# Design review: a minibinder against acyl carrier protein

The target is an acyl carrier protein from Actinomycetes.

Target sequence: MSEEQWSAAFREILIRHLPMAEAMVEPDAALAGLGLDSLGTVNLVLELEDSLGVSIPDELLVRETFLSAATLWTAVSGLLMEPGHT

Starting binder sequence: SSLEELLKGLSKEEVEAIEEFVYSLFRDHLGILNPRDRFIIELVIEDLIRMVKEYKENGEEDIEELEKEFEEYAKKVLKRLLKLYRKEAKKQR

In silico complex, binder last:
């Protein structure tokens, strides 16, 4: 249940930054193919940090993290479970 | 592999010119670049590389139009970043 609550909030935030996405985002769909560009990525990071109360560490701020919803959720969920780690 | 695929079709000199253009623009407005700024700059560089590749694939050679699109895109990202930095500074007071 806790992970589903975080997934729901995460999905809601993510979809707002994907202009080509419909109501559902496939976990492995390329975010760039759904319209995520550099500006969208900046806005997405900042909203994720503000809304979910996390601080994304520098080692996770790499292109690989933002390839798909699944890769991004893996990074964010890890921070939510271990908030002191970077 | 992904980086190699992105760089296909561009010379080392073309990539370096794009990098220098973007770093120069952001450095002039941000001063000292922290790791978060550099990540964003790298995203912008990748987007501009894609724009150059698209230009080449379409056979377009209007350099001035391409530079205009570069500058407009990079400035949009920079403007957003500057706005957020000012907002964060106010929160800490």
């Amino acid at each position: 249940m806790s992970e589903e609550q975080w997934s729901a909030a995460f999905r809601e935030i993510l979809i707002r930054h994907l202009p080509m996405a419909e109501a559902m985002v496939e976990p492995d769909a390329a975010l760039a193919g759904l319209g995520l560009d550099s500006l969208g990525t900046v806005n997405l990071v900042l909203e994720l940090e503000d809304s979910l109360g996390v601080s994304i560490p520098d080692e996770l701020l790499v292109r690989e993290t933002f390839l798909s919803a699944a890769t991004l959720w893996t990074a964010v969920s890890g921070l939510l479970m271990e908030p002191g780690h970077t | 592999s992904s980086l190699e695929e992105l760089l296909k079709g561009l010379s080392k000199e073309e990539v370096e010119a794009i990098e220098e253009f973007v770093y120069s623009l952001f450095r002039d407005h941000l001063g000292i670049l922290n790791p978060r700024d550099r990540f964003i700059i790298e995203l912008v560089i990748e987007d501009l590389i894609r724009m150059v590749k698209e230009y080449k694939e379409n056979g377009e050679e209007d350099i001035e139009e391409l530079e205009k699109e570069f500058e407009e895109y990079a400035k949009k990202v920079l403007k957003r970043l500057l706005k957020l930095y000012r907002k964060e500074a106010k929160k800490q007071r």

All structures here are computed models, so every effect on binding is a prediction rather than a measurement.

## 1. F39P

After F39P, the binder is predicted to lose affinity relative to the starting design, which remains the parent sequence. In binder helix 3, F39 lies against target T41, L61, V62 and F66, whereas the proline variant has no reliable placement on the target. Proline removes the aromatic ring and may also distort the helix.

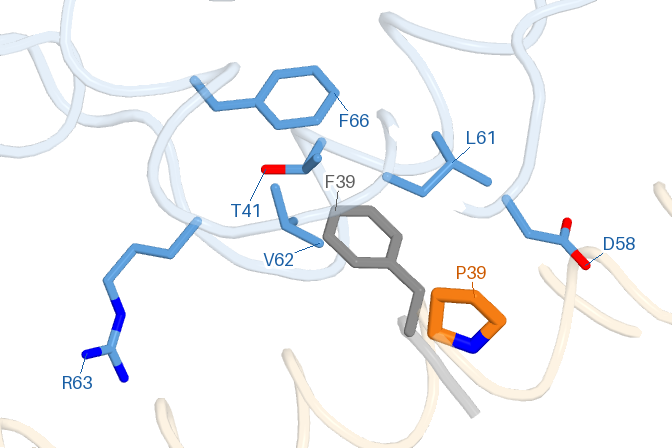
F39P near target T41, L61, V62 and F66, with the old side chain in gray, the new one in orange and target residues in blue. Here and below, any dashes link polar atoms that lie close in one sampled model; the text counts only contacts that most of the models share.

## 2. Y73H and K87R

As a result of Y73H and K87R, predicted affinity is gained. Both sit in binder helix 4. H73 keeps the tyrosine's hydrogen bond to target S38. Where K87 has no lasting contact, R87 rests against target L46 and D50 and hydrogen-bonds to the L46 backbone. Elsewhere, binder R36 gains a hydrogen bond to the target I56 backbone, and binder R50 no longer sits near the like-charged target R63.

Arginine's broad, hydrogen-bonding tip may help, but neither replacement is tested alone. Both enter the parent sequence.

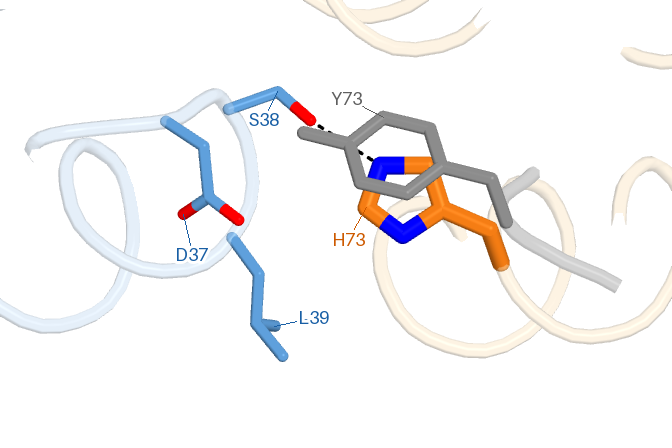
Y73H beside target D37, S38 and L39.

## 3. N34S

In the model, the N34S variant engages the target about as strongly as the parent sequence does. Neither side chain makes a persistent target contact from this binder loop, and binder R87 loses its packing against target D50 at no evident cost. N34 stays.

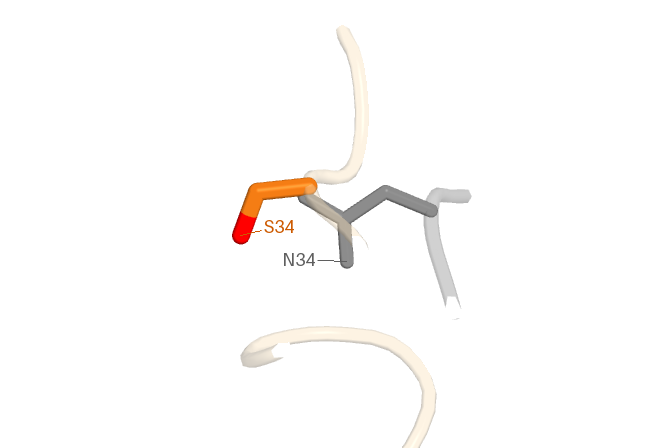
N34S, with no target residue near enough to show.

## 4. D47G and L81K

Under D47G and L81K, predicted binding is far worse. In the parent sequence, D47 of helix 3 hydrogen-bonds to both the side chain and backbone of target S38, despite the nearby negative charge of target D37. Binder L81, in helix 4, only grazes target V42.

The variant cannot be placed with confidence. Glycine gives up the bonding carboxylate, and lysine puts a charge where a hydrophobic residue may support the fold, so either could be responsible. Neither is kept.

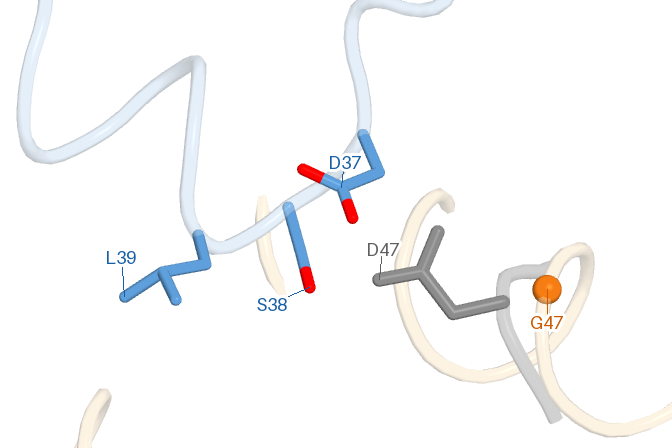
D47G near target D37, S38 and L39, with the variant laid onto the earlier design's pose.

## 5. L84M

Carrying L84M, the design is expected to bind more strongly than the parent sequence. From binder helix 4, leucine meets only target L46, while methionine also reaches target V42 and V45. Its flexible, unbranched chain seems to follow this hydrophobic helix face more closely. L84M is carried forward.

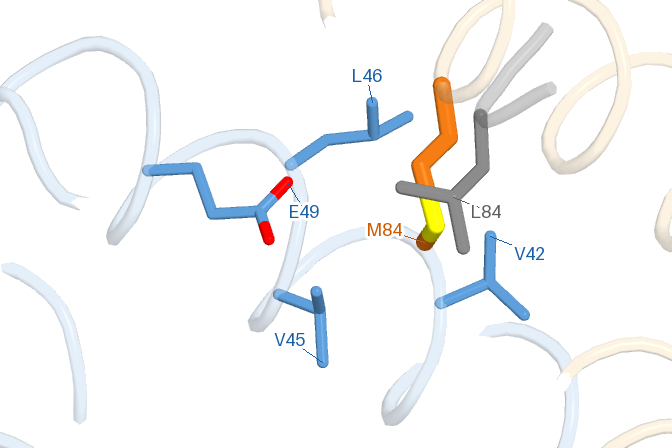
L84M with target V42, V45, L46 and E49.

## 6. F39I

The F39I variant's computed affinity decreases sharply. Binder F39 spans target T41, L61, V62 and F66, and with isoleucine no dependable binding arrangement emerges. Hydrophobicity alone is apparently insufficient, and the patch may need the reach and flat shape of the ring. F39 is retained.

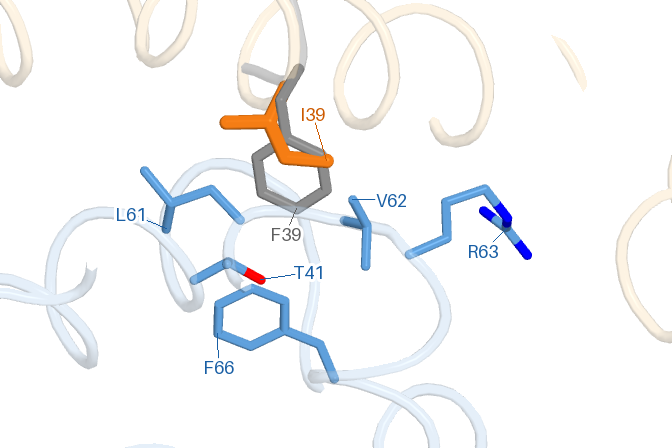
F39I among target T41, L61, V62, R63 and F66.

## 7. D47H

After D47H, the binder shows a large predicted loss in affinity. Histidine leans on target L39 instead of hydrogen-bonding to target S38, and the binder shifts. Binder H73 and V77 also lose their contacts with S38, and binder K76 leaves L39.

New contacts form, from binder L43 to target V42, binder E46 to S38 and binder H73 to L39, but they do not appear to compensate. This single replacement suggests that D47 sets the binder's position, and the aspartate stays.

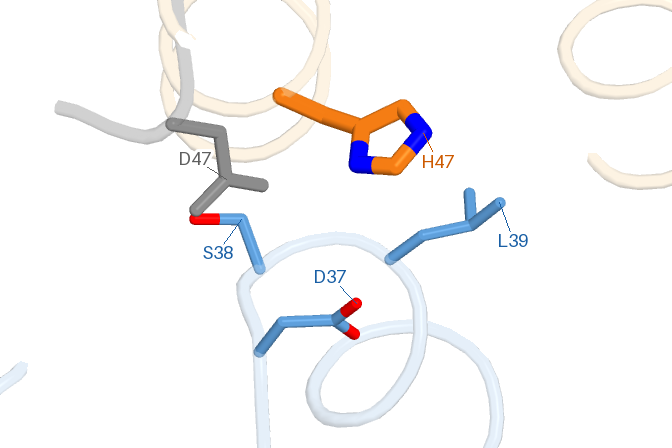
D47H next to target D37, S38 and L39.

## 8. L43P

As a result of L43P, much of the predicted affinity is lost. Binder L43 covers target S38 and T41, while the variant's position on the target is uncertain. Proline lacks the backbone hydrogen-bond donor a helix needs, so it probably disrupts helix 3 as well as removing that packing. L43 is kept.

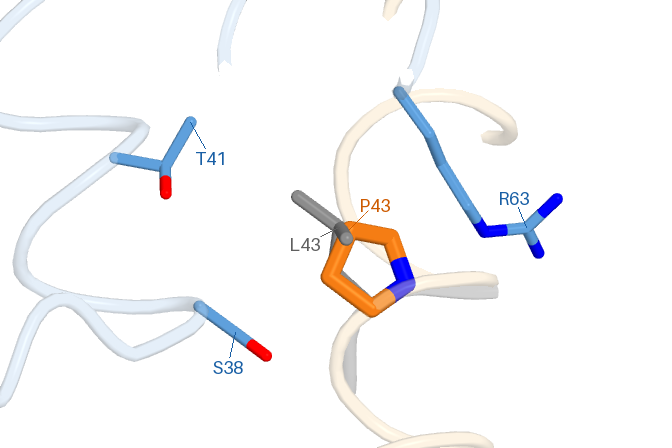
L43P with target S38, T41 and R63.

## 9. F39S

The F39S variant is predicted to engage the target less strongly than the parent sequence does. Serine still touches target L61 but gives up target T41, V62 and F66, consistent with a need for the ring's broad surface. The contacts do not explain why the penalty is milder than with isoleucine. The parent sequence is unchanged.

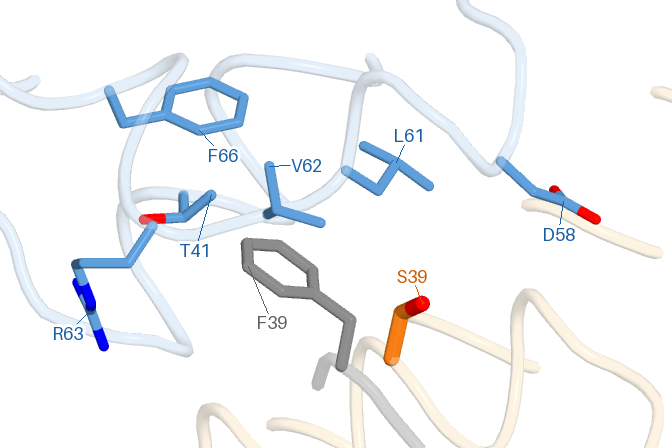
F39S near target T41, L61, V62 and F66.

## 10. V44L

Under V44L, modeled binding is worse. Valine in binder helix 3 only brushes target S38, and leucine makes fuller contact with it. That added contact does not account for the loss, although extra bulk might crowd the hydrogen bonds around the serine. V44 stays.

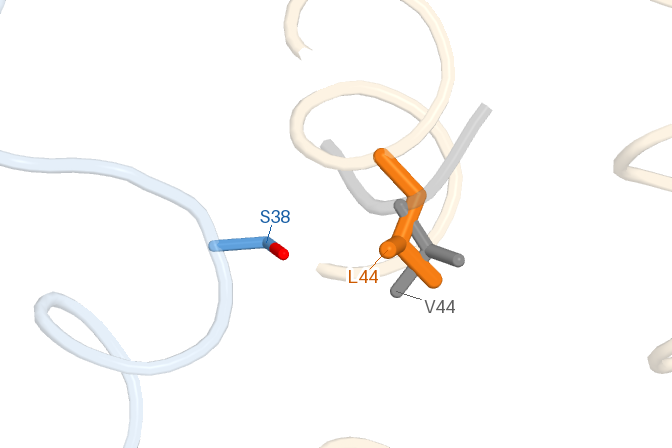
V44L beside target S38.

## 11. K76Y

Carrying K76Y, the design is expected to bind far more weakly than the parent sequence. Both side chains meet target L39 from binder helix 4, but with tyrosine the neighboring V77 loses contact with target S38 and L39. The rigid ring may hold this part of the helix away from the target. Binder E88 also moves clear of the like-charged target E49, apparently to little benefit. K76Y is dropped.

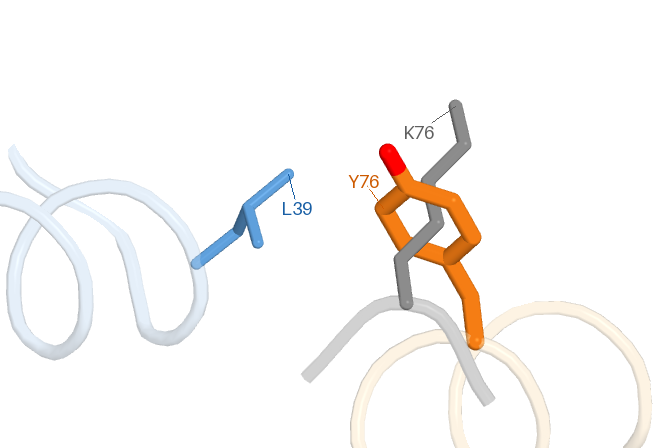
K76Y next to target L39.

## 12. R80Y and M84F

With R80Y and M84F, the variant's predicted affinity decreases greatly. In binder helix 4, R80 touches target L39, V42, N43 and L46 and hydrogen-bonds to N43, whereas tyrosine keeps only the packing against L39 and N43. Binder F84 retains target L46 but loses V42 and V45, and binder R87 loses a salt bridge to target D50.

The rings may fit this face less well than flexible chains do, though their effects cannot be separated. Neither is adopted.

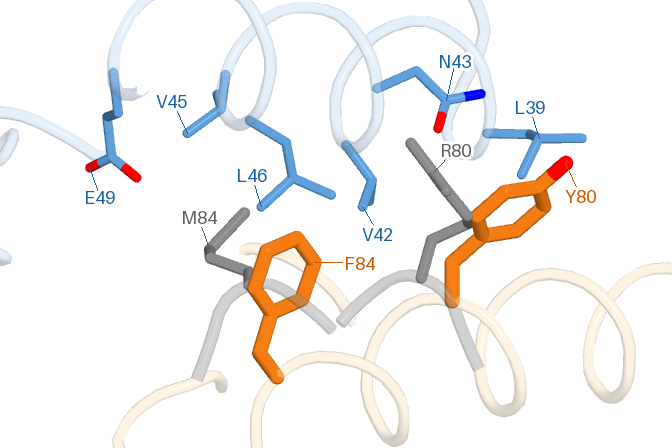
R80Y and M84F with target L39, V42, N43, V45, L46 and E49.

## 13. E42M

After E42M, the binder shows roughly the same computed affinity as the parent sequence. Glutamate in binder helix 3 scarcely reaches target R63, while methionine lies against it. The extra contact seems to contribute little, and E42 remains.

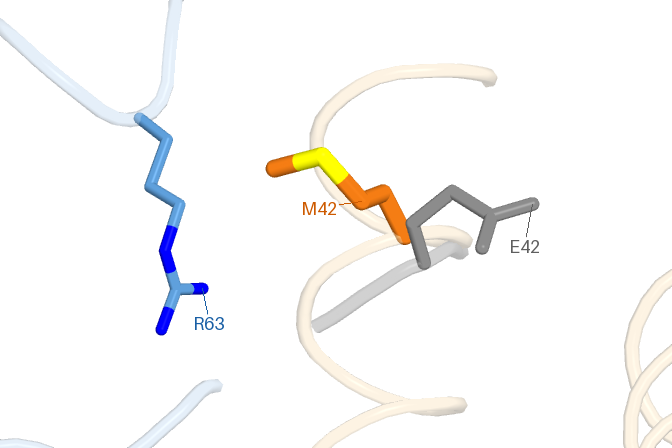
E42M beside target R63.

## 14. V77T

As a result of V77T, affinity is gained in the model. Threonine in binder helix 4 preserves valine's packing against target S38 and L39, and adds hydrogen bonds to S38 and the L39 backbone. Binder F39 also picks up contact with target R63.

Threonine is nearly the same shape as valine, so it likely satisfies polar groups at the start of the target helix without crowding them. V77T joins the parent sequence.

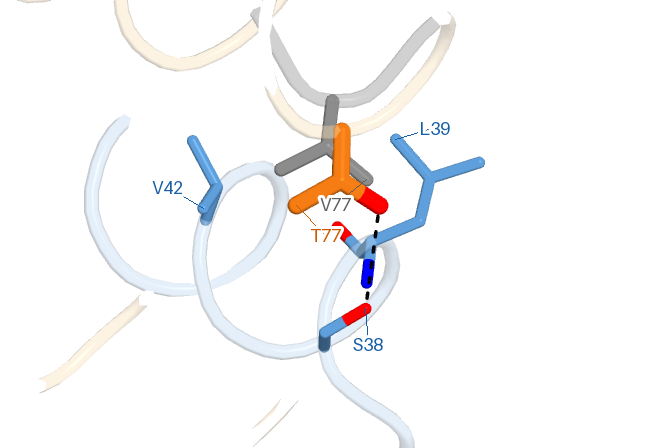
V77T with target S38, L39 and V42.

## 15. R36N and M84F

The variant with R36N and M84F is predicted to engage the target far less strongly than the parent sequence does. R36, in binder helix 3, forms a salt bridge with target D58, hydrogen-bonds to the target I56 backbone and lies against target D58 and L61. The shorter, neutral asparagine makes only a hydrogen bond to D58.

Binder F84 again misses target V42 and V45. Its presence in two poor variants makes it suspect, but it is not isolated in either. Both replacements are dropped.

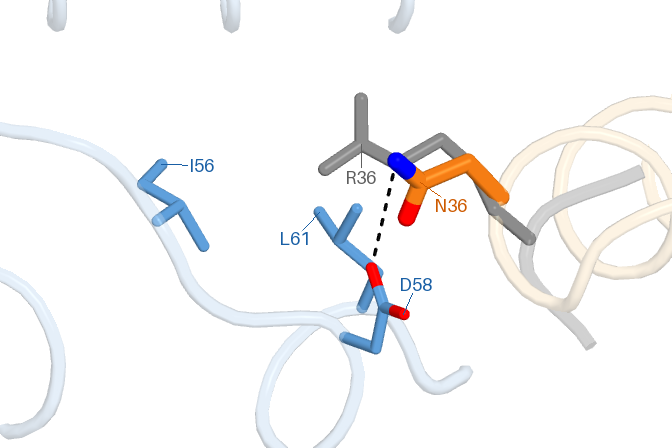
R36N near target I56, D58 and L61.

## 16. R80A

Under R80A, predicted binding is better. Alanine keeps only the contact with target V42, giving up target L39, N43 and L46, including the hydrogen bond to N43. The contacts alone do not explain the gain. Alanine favors helices and may let binder helix 4 settle more easily than a bulky arginine or tyrosine does. R80A is carried forward.

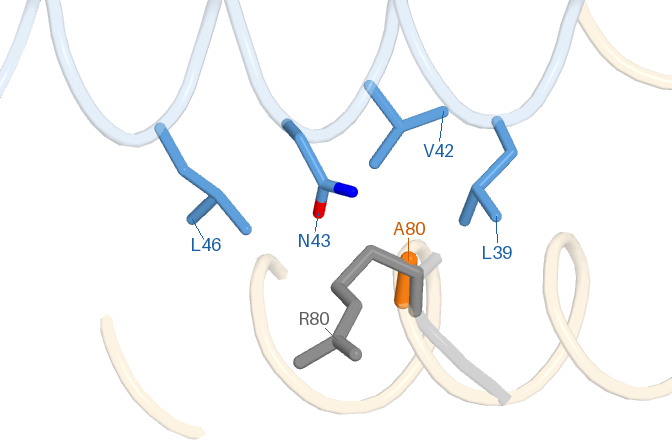
R80A with target L39, V42, N43 and L46.

## 17. I40A and K76M

Carrying I40A and K76M, the design is expected to be a much weaker binder than the parent sequence. I40, in binder helix 3, sits against target V42, which alanine hardly reaches. Binder M76 keeps lysine's contact with target L39, while binder K83 loses target L46.

Binder P35 gains contact with target D58, and binder R36 gains a salt bridge to target E49 and a hydrogen bond to the target I56 backbone. Lost hydrophobic packing at V42 plausibly outweighs these additions, but K76M may contribute too. Neither is kept.

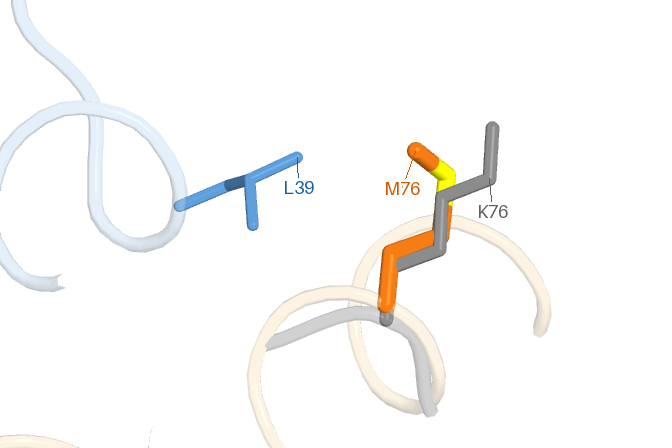
K76M beside target L39.

## 18. H29A

The H29A variant's predicted affinity is essentially maintained. This position in binder helix 2 has no sustained target contact with either side chain, which fits the neutral result. H29 stays.

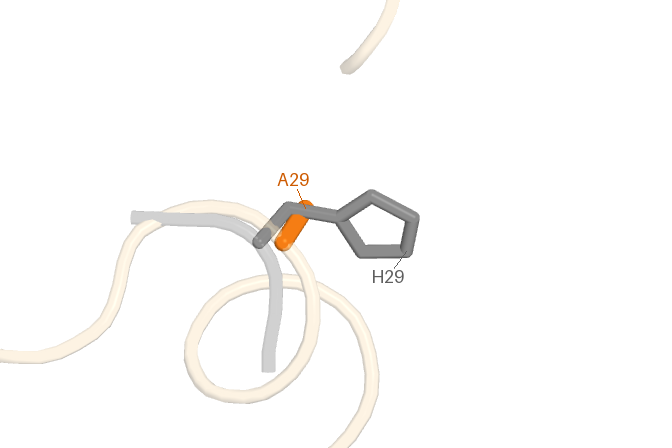
H29A, with no target residue within drawing distance.

## 19. E46D

After E46D, the binder's computed affinity is about level with that of the parent sequence. Both acids form a salt bridge from binder helix 3 to target R63, whose flexible side chain probably absorbs the difference in length. E46 is retained.

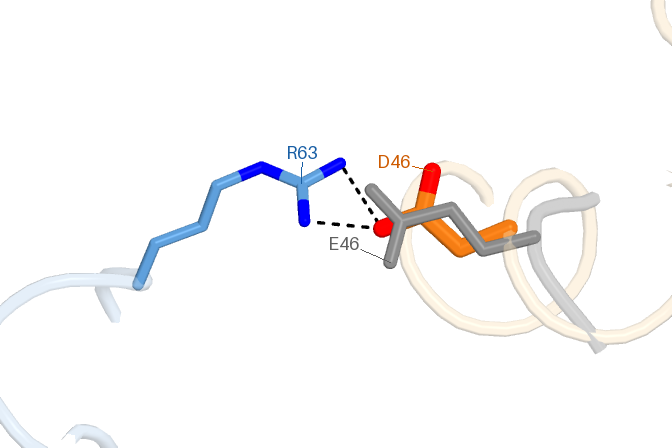
E46D next to target R63.

## The resulting design

The best design is variant 16, which carries Y73H, V77T, R80A, L84M and K87R. It is predicted to bind far better than the starting design, and its interface is modeled with confidence.

Final binder sequence: SSLEELLKGLSKEEVEAIEEFVYSLFRDHLGILNPRDRFIIELVIEDLIRMVKEYKENGEEDIEELEKEFEEHAKKTLKALLKMYRREAKKQR

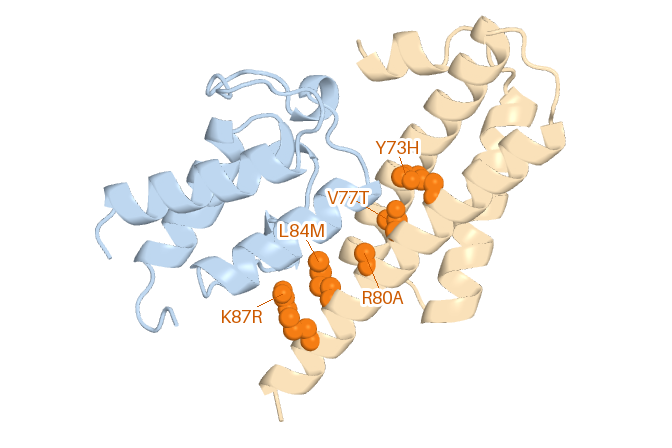
The final complex, with the target in pale blue, the binder in pale orange and side chains that differ from the start as orange spheres.

## What this target wants from a binder

The predictions favor closely fitting hydrogen-bond partners around target S38 and L39. Binder D47, H73 and T77 supply them, with the clearest evidence for aspartate at 47 and threonine at 77. Binder L43, V44 and K76 pack around this polar center.

On the hydrophobic surfaces, shape appears decisive. The models prefer phenylalanine at binder position 39 against target L61, V62 and F66. Along target V42, V45 and L46, they favor flexible methionine at binder position 84, small alanine at 80 and probably the bulk of I40.

Charged pairs complete the final interface: binder R36 with target D58, binder R87 with target E49, and binder E46 with target R63, where aspartate serves about equally well. The arginines' individual contributions are untested.

The predictions argue against proline in binder helix 3, isoleucine or serine at 39, leucine at 44, histidine at 47 and tyrosine at 76. Aromatic rings at 80 and 84 also look unfavorable, although that evidence comes only from paired replacements. More contact is not always better: added packing at binder position 44 lowers predicted affinity, while trimming position 80 raises it.